Designing a minibinder against a NeuD family sugar O-acyltransferase

The chemical problem at this site was how to cover a mixed surface. Exposed hydrophobic side chains lay beside glycines, polar loops and several basic residues, so a binder had to bury carbon without stranding nearby charges and backbone groups. The target was a Bacteroidota sugar O-acyltransferase of the sialic acid O-acetyltransferase NeuD family, possibly a single domain of it. All structures and binding outcomes here were computed, and none was measured.

Target: MKRISFVGISKDSAAIFLDLISELNLQKEFVFYPNKDFGIEPFMPIKTYSIEIKEAGSCPPEEDELFFGATGPENKLAIFEDFWHSHGISESRYTQLIHPSAYVAPSALISNAVLIEPGVIISAQSQIDFGVSLKRGCRIGHHNTIGRYTDINPGVILSGMINIGEGCLIGSGAVLKDNISVGANTTIGVGSVVTKDIPANCIAFGNPCKVVRQK

Starting binder, 91 residues: GRRRRSGGRSKEERKEDLAEFMEEFVEEYMEKYGDKTELTEEDLEAMLDIAFEQYVEQNPDATDEEIREYLEEEMEAQFGDADNADFFRRR

The predicted pose of the binder on its target:
């Protein structure tokens, strides 16, 4: 099994990924390759594993599989583009991180760089595109499409036949009705109940969910 | 402060009575999170308006104190942890 190295870094997000990988018994030594110097100091998580942070711009070994060391749609996009332009690192270098407690229907399509946290359920014929993060306990119904880099936060319920564009942030505990679309680069607030299509490039919130502003 | 009327205020009157609170909330929030979020003051005002109207519709007998507490808690939930605030934070 190939070693997993992390591209990009975020103080808050790194611990979540390390716990997940350690629980999967994949590795106990983790190396991060920041795309930029964010001034992040080494941190000392639970003592069951070690962390090394390389100089910004360093190239991860060609033999390693890669995963994002940060969350957030814009962060993941920027990291991918930086490493593609600097080192030619394509999507095929990225792996998937899927927690064993998750259920992924056999007919679901899961792209590279997807994170599936504990307790996630993905139902039949849903498509999860590159760099999507499905956080703890979210429920993805049948025939959903989730665009690149989107974050689906904890406890979100997507009914069925939903199209979510790329670069979206769906707030914790939101519930989306069947047969709706959420346009690209849209943020849905925590706990919102989405009963109608939401345009691209919006911030929307509430029960029922209403557009706050177009970006 | 509310003066000039008895009980039984309209929704619009209740919003006017809370206008100073909402303005102060936006100012305090921008002071605390302004360099960490892409939300504007206008965004926060709109979110507060939506939250106010929806809460009062479901809780027509709510006191001004109950409305203030709800608005504070609801807005804190939007930024309460890294998962929910990641997009709102500046990189």
């Amino acid at each position: 099994m190939k070693r997993i190295s992390f591209v990009g870094i975020s103080k808050d997000s790194a611990a979540i990924f390390l716990d997940l990988i350690s629980e999967l018994n994949l590795q106990k030594e983790f190396v991060f390759y920041p795309n930029k110097d964010f001034g992040i100091e080494p941190f000392m998580p639970i003592k069951t594993y070690s962390i090394e942070i390389k100089e910004a711009g360093s190239c991860p070994p060609e033999e390693d599989e890669l995963f994002f060391g940060a969350t957030g749609p814009e962060n993941k996009l920027a990291i991918f583009e930086d490493f593609w332009h600097s080192h030619g690192i394509s999507e095929s270098r990225y792996t998937q991180l899927i927690h064993p407690s998750a259920y992924v229907a056999p007919s679901a399509l899961i792209s590279n760089a997807v994170l599936i946290e504990p307790g996630v359920i993905i139902s039949a014929q849903s498509q999860i595109d590159f760099g999507v993060s499905l956080k703890r306990g979210c429920r993805i119904g049948h025939h959903n499409t989730i665009g690149r880099y989107t974050d689906i936060n904890p406890g979100v319920i997507l009914s069925g036949m939903i199209n979510i564009g790329e670069g979206c942030l769906i707030g914790s505990g939101a519930v989306l009705k069947d047969n709706i679309s959420v346009g690209a680069n849209t943020t849905i607030g925590v706990g919102s109940v989405v009963t109608k299509d939401i345009p691209a490039n919006c911030i929307a919130f509430g029960n029922p969910c209403k557009v706050v502003r177009q970006k | 402060g509310r003066r000039r009327r008895s009980g039984g205020r309209s929704k619009e009157e209740r919003k006017e009575d809370l206008a100073e609170f909402m303005e102060e909330f936006v100012e305090e929030y921008m002071e605390k999170y302004g360099d960490k979020t892409e939300l504007t003051e206008e965004d926060l005002e709109a979110m507060l308006d939506i939250a106010f109207e929806q809460y009062v519709e479901q809780n027509p007998d709510a006191t001004d104190e109950e409305i203030r507490e709800y608005l504070e808690e609801e807005m804190e939930a939007q930024f309460g942890d890294a998962d929910n605030a990641d997009f709102f934070r500046r990189r």

Substitutions always refer to the binder. Residues numbered above 100 belong to the target, and lower numbers belong to the binder unless I say otherwise. In the starting model, helix 2 lay against F205, V212 and R213, helix 3 reached V190, and helix 4 met a patch including K135, S172 and L169. Each mutant was built on and compared with the baseline, the best design up to that point.

With D86E+F87L, both in helix 4, the modelled interaction got stronger. D86 had hydrogen-bonded to target T71 but sat near the like charge of D151. The longer glutamate kept that bond and formed a salt bridge with K135. L87 preserved the packing on L169 and T187 and added G171, while L39 picked up I203. Either substitution could have helped, and both went into the baseline.

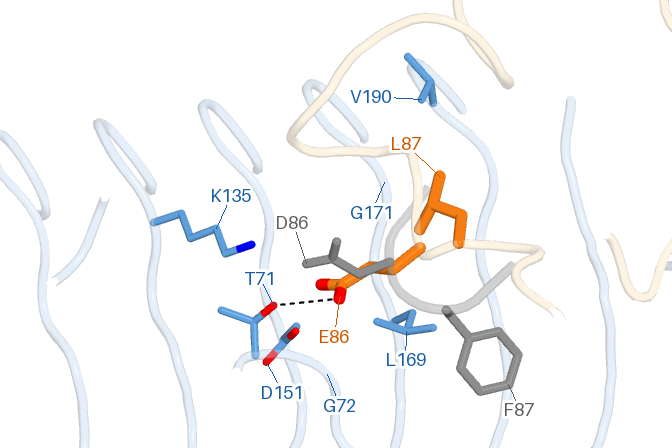
D86E and F87L near target T71, K135, D151, L169 and G171, with old side chains gray, new ones orange and target residues blue. Throughout, dashed lines are the polar contacts of just the one model drawn; only those that persist from model to model count as bonds in the text.

M47A+E74Q scored far below the baseline. In helix 2, M47 had covered both F205 and V212, whereas alanine reached only F205. In helix 3, Q74 only grazed the F205 ring that E74 had rested against. D83 also lost R136 and P154. Stripping a large side chain from a hydrophobic patch was a plausible cause, although this pair could not establish it.

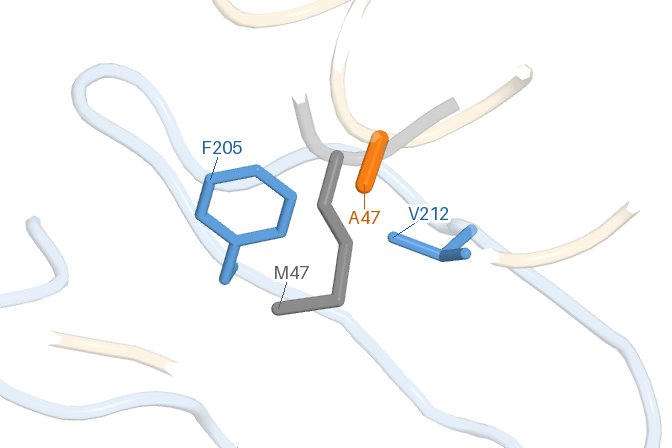
M47A beside target F205 and V212.

D83T+L87V left predicted affinity about where it was. That was surprising, because threonine gave up the aspartate's salt bridge with R136 and its contacts with N153 and P154, and the shorter valine retained only T187. N84 also let go of S172 and V190. F88 gained packing on G189, but the contacts did not really explain the tolerance. The baseline stayed.

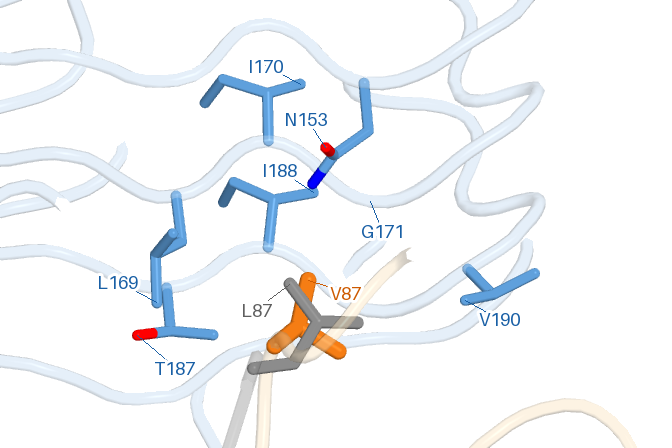
L87V with target L169, G171 and T187.

Q58N+E86D also scored level with the baseline. Q58, in helix 2, had only brushed N207, and asparagine made no lasting contact. D86 lost the links to target T71 and K135 and merely skimmed L169. This suggested that the glutamate's salt bridge mattered little, and that leucine may have been the more useful half of D86E+F87L.

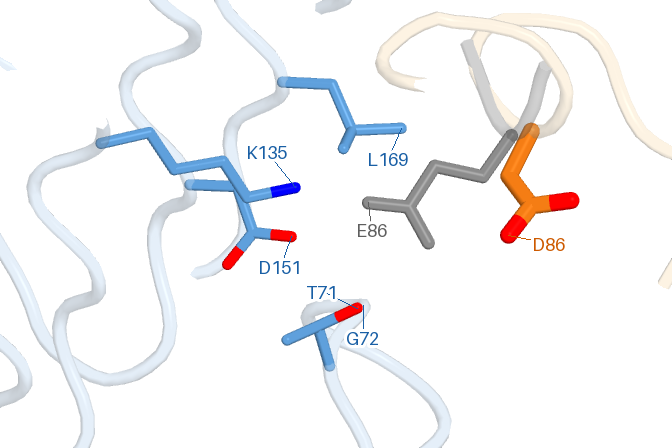
E86D near target T71, K135, D151 and L169.

Predicted affinity rose with Q54N alone. This helix 2 glutamine had hydrogen-bonded to the backbone of N207 and P208. Asparagine, one methylene shorter, kept those bonds and also packed against both residues. Q58 now bonded to the N207 backbone and I50 reached K210, although L39 left I203. The shorter amide probably let the helix sit closer to the target loop. N54 was carried forward.

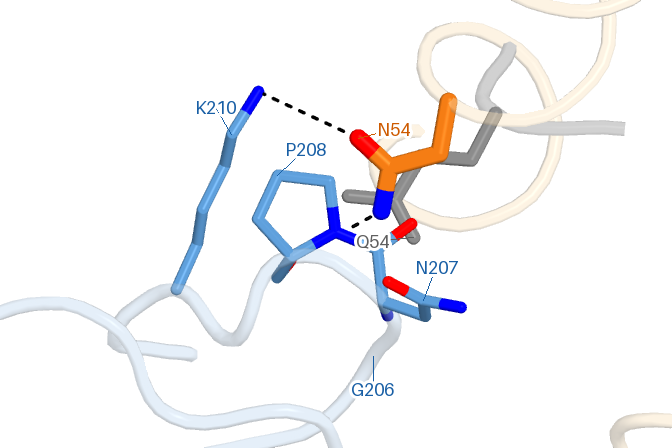
Q54N beside target G206, N207, P208 and K210.

A51L+L87F was expected to be a weaker binder. L51, in helix 2, packed on F205 just as alanine had. F87 spread beyond the leucine's footprint onto I170, I188 and G189, but E74 lost F205 and F88 lost T187. The added bulk at one or both positions may have displaced its neighbours, so touching more of the target was no guarantee of a better fit.

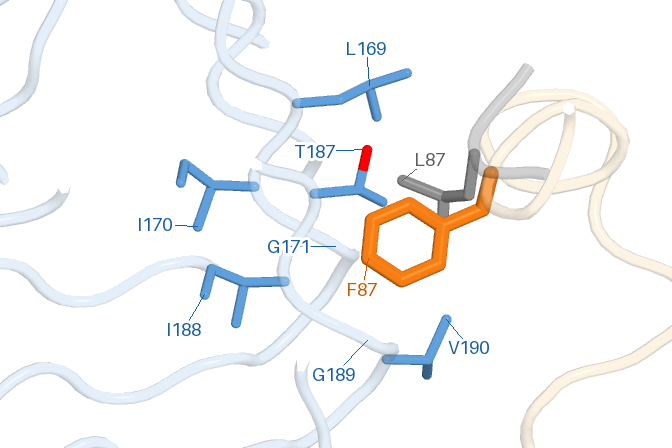
L87F against target L169 to G171 and T187 to V190.

N54A+Q78D made the modelled interaction much weaker. Alanine could not supply the side-chain hydrogen bonds to the N207 and P208 backbone, and the bond from Q58 disappeared too. Q78, in helix 3, had packed on G189, V190 and F205 while bonding to the V190 backbone. The shorter, charged aspartate kept only packing on V190. New contact between M75 and F205 did not compensate, and either lost amide could have accounted for the drop.

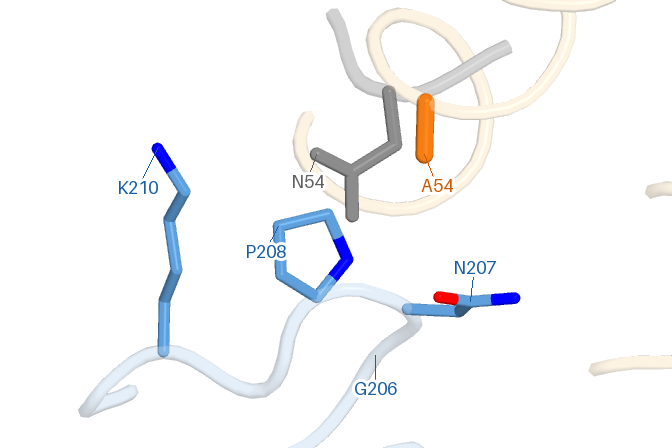
N54A facing target G206, N207, P208 and K210.

L39F on its own scored below the baseline. This loop leucine had been in marginal contact with I203, and phenylalanine found no stable partner. So small a change in contacts did not explain the result, though the ring may have suited the binder's own loop less well.

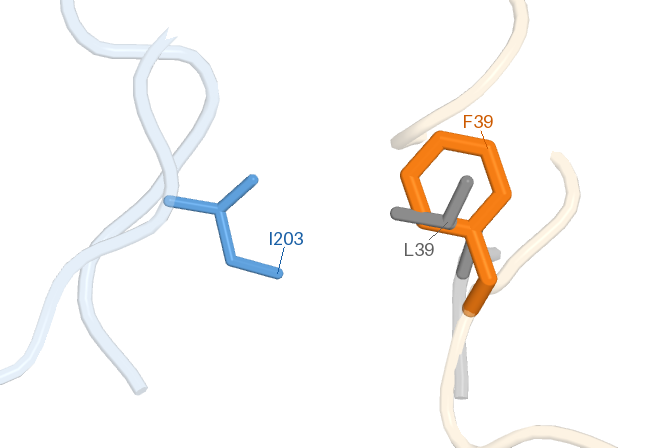
L39F near target I203.

For E38Q+L39F, predicted affinity fell as well. E38 had lain loosely near I203, R213 and K215, and Q38 made a backbone hydrogen bond to R213. This time F39 did pack on I203, but F88 lost its hold on that residue, so the ring may simply have traded one contact for another. Neither mutant carrying F39 was kept.

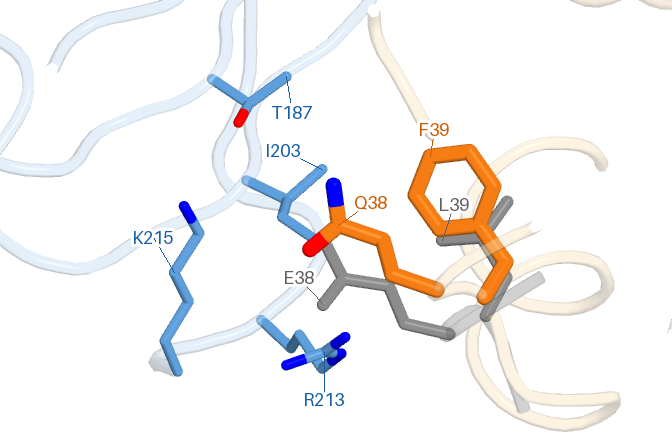
E38Q and L39F near target T187, I203, R213 and K215.

Q78L+R91Q gave a weaker modelled interaction. Leucine might seem a natural partner for V190 and F205, yet it only grazed F205 and could not replace the glutamine's bond to the V190 backbone. At the binder's C terminus, Q91 gave up the arginine's salt bridge with target E74, and N84 also lost its bond to N153. The cost could not be assigned to one substitution.

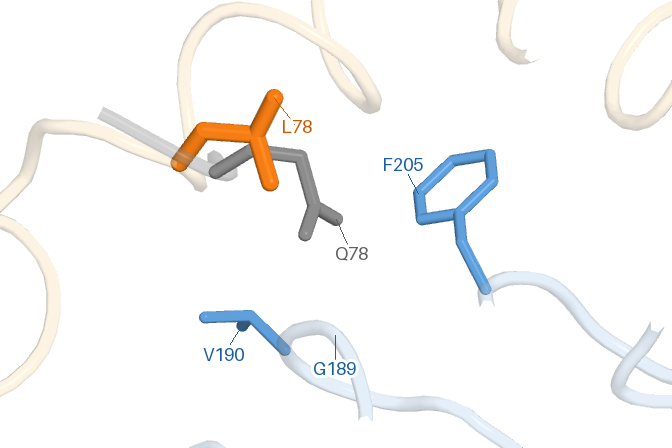
Q78L beside target G189, V190 and F205.

N84D+F88Y scored above the baseline. In helix 4, D84 retained the asparagine's hydrogen bonds to N153 and to S172, including its backbone, kept V190, and added packing on S172. A carboxylate is a good acceptor for hydroxyl and amide donors, which may have favoured it here. In the following loop, Y88 stayed on T187 but lost I203. The contacts hinted at aspartate as the contributor without proving it, and both substitutions joined the baseline.

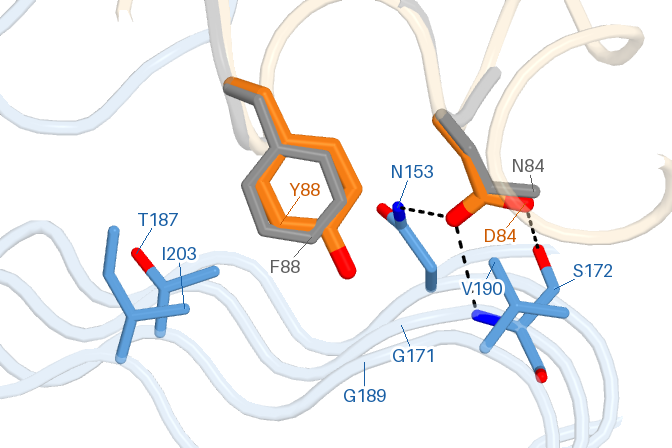
N84D and F88Y with target N153, S172, T187, V190 and I203.

D43A+E74P scored far lower, and the binder could no longer be placed on the target with confidence. D43, in helix 2, had packed on R213 and formed a salt bridge with it, while binder E74 had rested on F205. Alanine removed the charge, and proline would be expected to disrupt helix 3. Without a reliable structure, both explanations remained open.

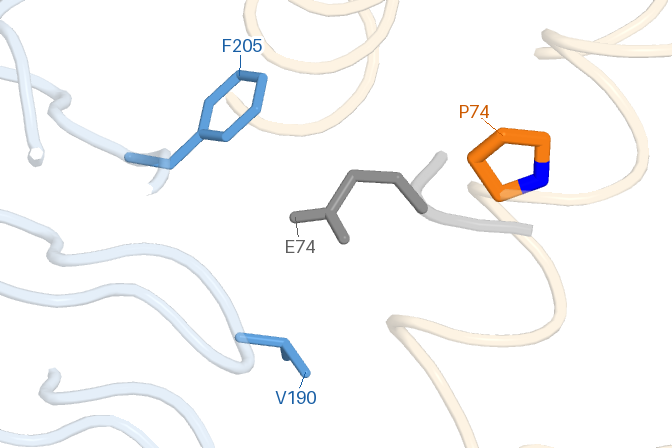
E74P with target V190 and F205.

E74Q alone made no appreciable difference to predicted affinity and was not kept. Glutamine again loosened the contact with F205, and A82 picked up target D12. The charge at binder position 74 therefore seemed dispensable. Although the baseline had changed in between, this pointed to M47A as the main source of the large loss in M47A+E74Q.

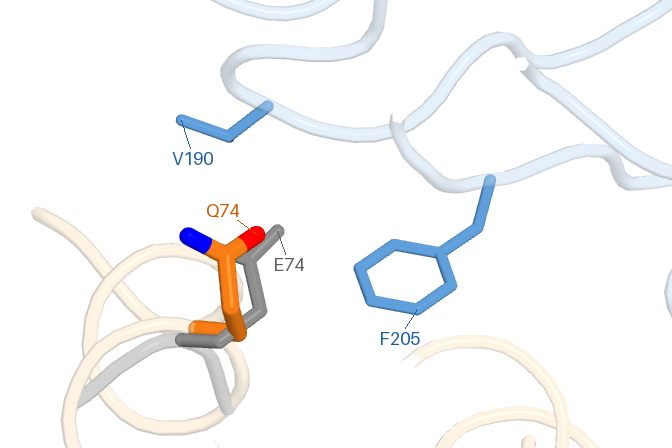
E74Q near target V190 and F205.

Predicted affinity dropped with I50V+D84N. In helix 2, I50 had spanned F205, K210 and V212, and the smaller valine no longer reached V212. N84 kept a hydrogen bond to S172 and packing on V190, but lost N153 and the S172 backbone. Both changes thinned the interface, and either could have been responsible.

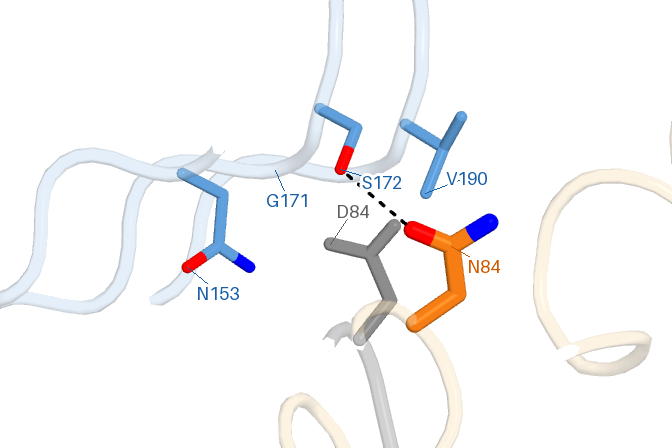
D84N beside target N153, G171, S172 and V190.

E72R scored about the same as the baseline. Neither side chain at this helix 3 position made sustained contact with the target, which probably explained why even a charge reversal went unnoticed. Glutamate was retained.

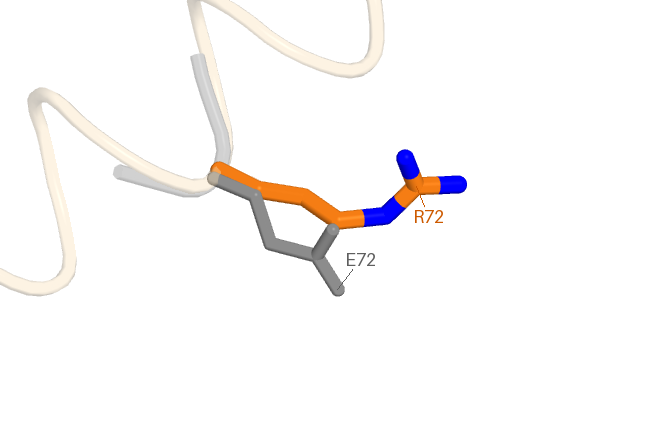
E72R, with no target residue close enough to be drawn.

The modelled interaction weakened with N54Q+Q58N. Q54 still bonded to the N207 and P208 backbone but no longer packed on P208. N58 lost the glutamine's bond to N207, and I50 slipped off V212. This agreed with the earlier gain from Q54N and suggested that the target loop preferred the short amide at 54, perhaps with the longer one at 58.

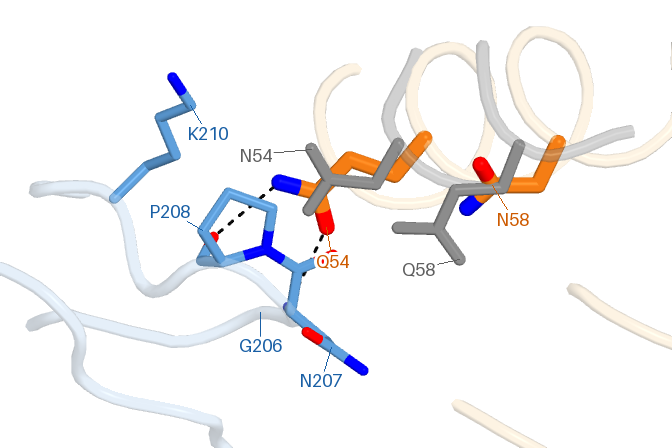
N54Q and Q58N along target G206, N207, P208 and K210.

D84N+L87Q was expected to bind more weakly. N84 again lost N153 and the S172 backbone. Q87 stayed on L169 and T187 but left G171, placing a polar amide on a largely nonpolar patch. Nearby, D83 lost K135, N153 and P154. Both mutants that restored N84 had now fared worse, which supported aspartate, though each carried another substitution.

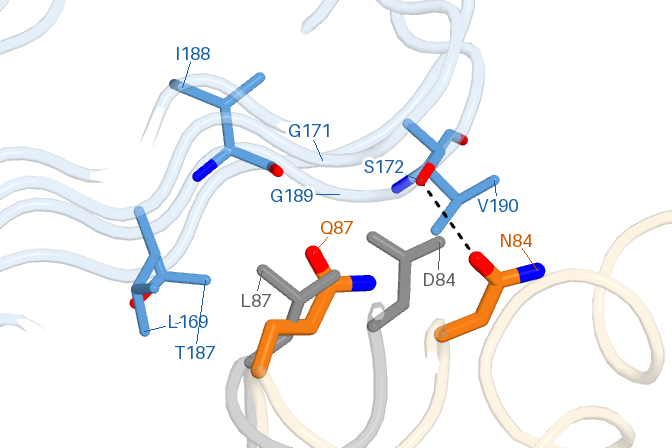
L87Q and D84N near target L169, G171, S172, T187 and V190.

With R89K, predicted affinity was essentially unchanged. Both residues put a positive charge in the terminal loop and neither engaged the target consistently, so the baseline kept its arginine.

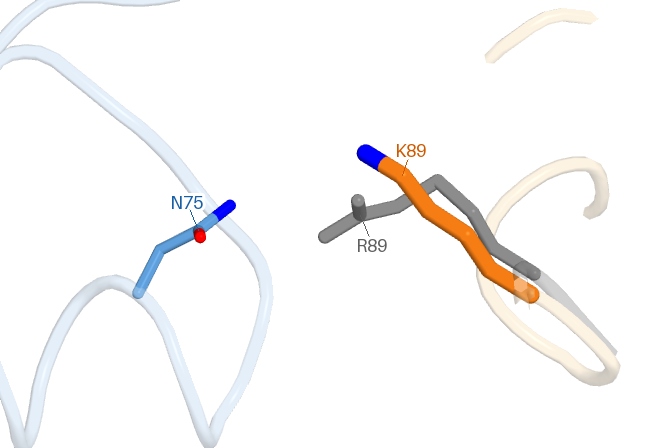
R89K near target N75.

The best design overall was the N84D+F88Y mutant, which carried Q54N+N84D+D86E+F87L+F88Y relative to the start. It scored far above the starting binder, and its interface was predicted with confidence.

Final binder: GRRRRSGGRSKEERKEDLAEFMEEFVEEYMEKYGDKTELTEEDLEAMLDIAFENYVEQNPDATDEEIREYLEEEMEAQFGDADDAELYRRR

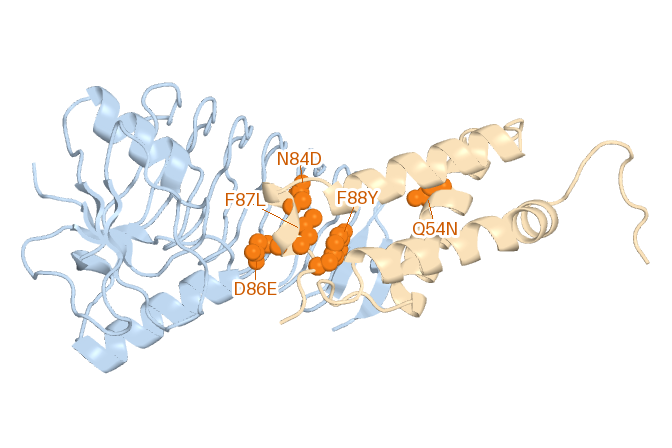
The final complex, with the target pale blue, the binder pale orange and side chains that differ from the start as orange spheres.

Taken together, the predictions favoured a binder that covered F205 and V212 with sizeable hydrophobic side chains, methionine at 47 and isoleucine at 50, with a small alanine beside them at 51. Around that patch they favoured neutral amides that could bond to exposed target backbone: asparagine at 54 and glutamine at 58 for the N207 loop, and glutamine at 78 for V190. Helix 4 did best with aspartate at 84 facing N153 and S172, and a medium-sized aliphatic residue at 87 over L169, G171 and T187. Of these preferences, only asparagine at 54 was shown by a lone substitution.

Salt bridges were less clear-cut. Those from positions 83 and 86 could be lost with little predicted cost, while those from D43 to R213 and from R91 to target E74 were removed only in paired mutants that scored lower, so keeping them was the cautious choice. Positions 72 and 89 tolerated the changes tried, as did 74 with glutamine. The predictions argued against shrinking 47 or 50, removing the amides at 54 and 78, adding bulk at 51 and 87 together, placing phenylalanine at 39, or putting proline into helix 3.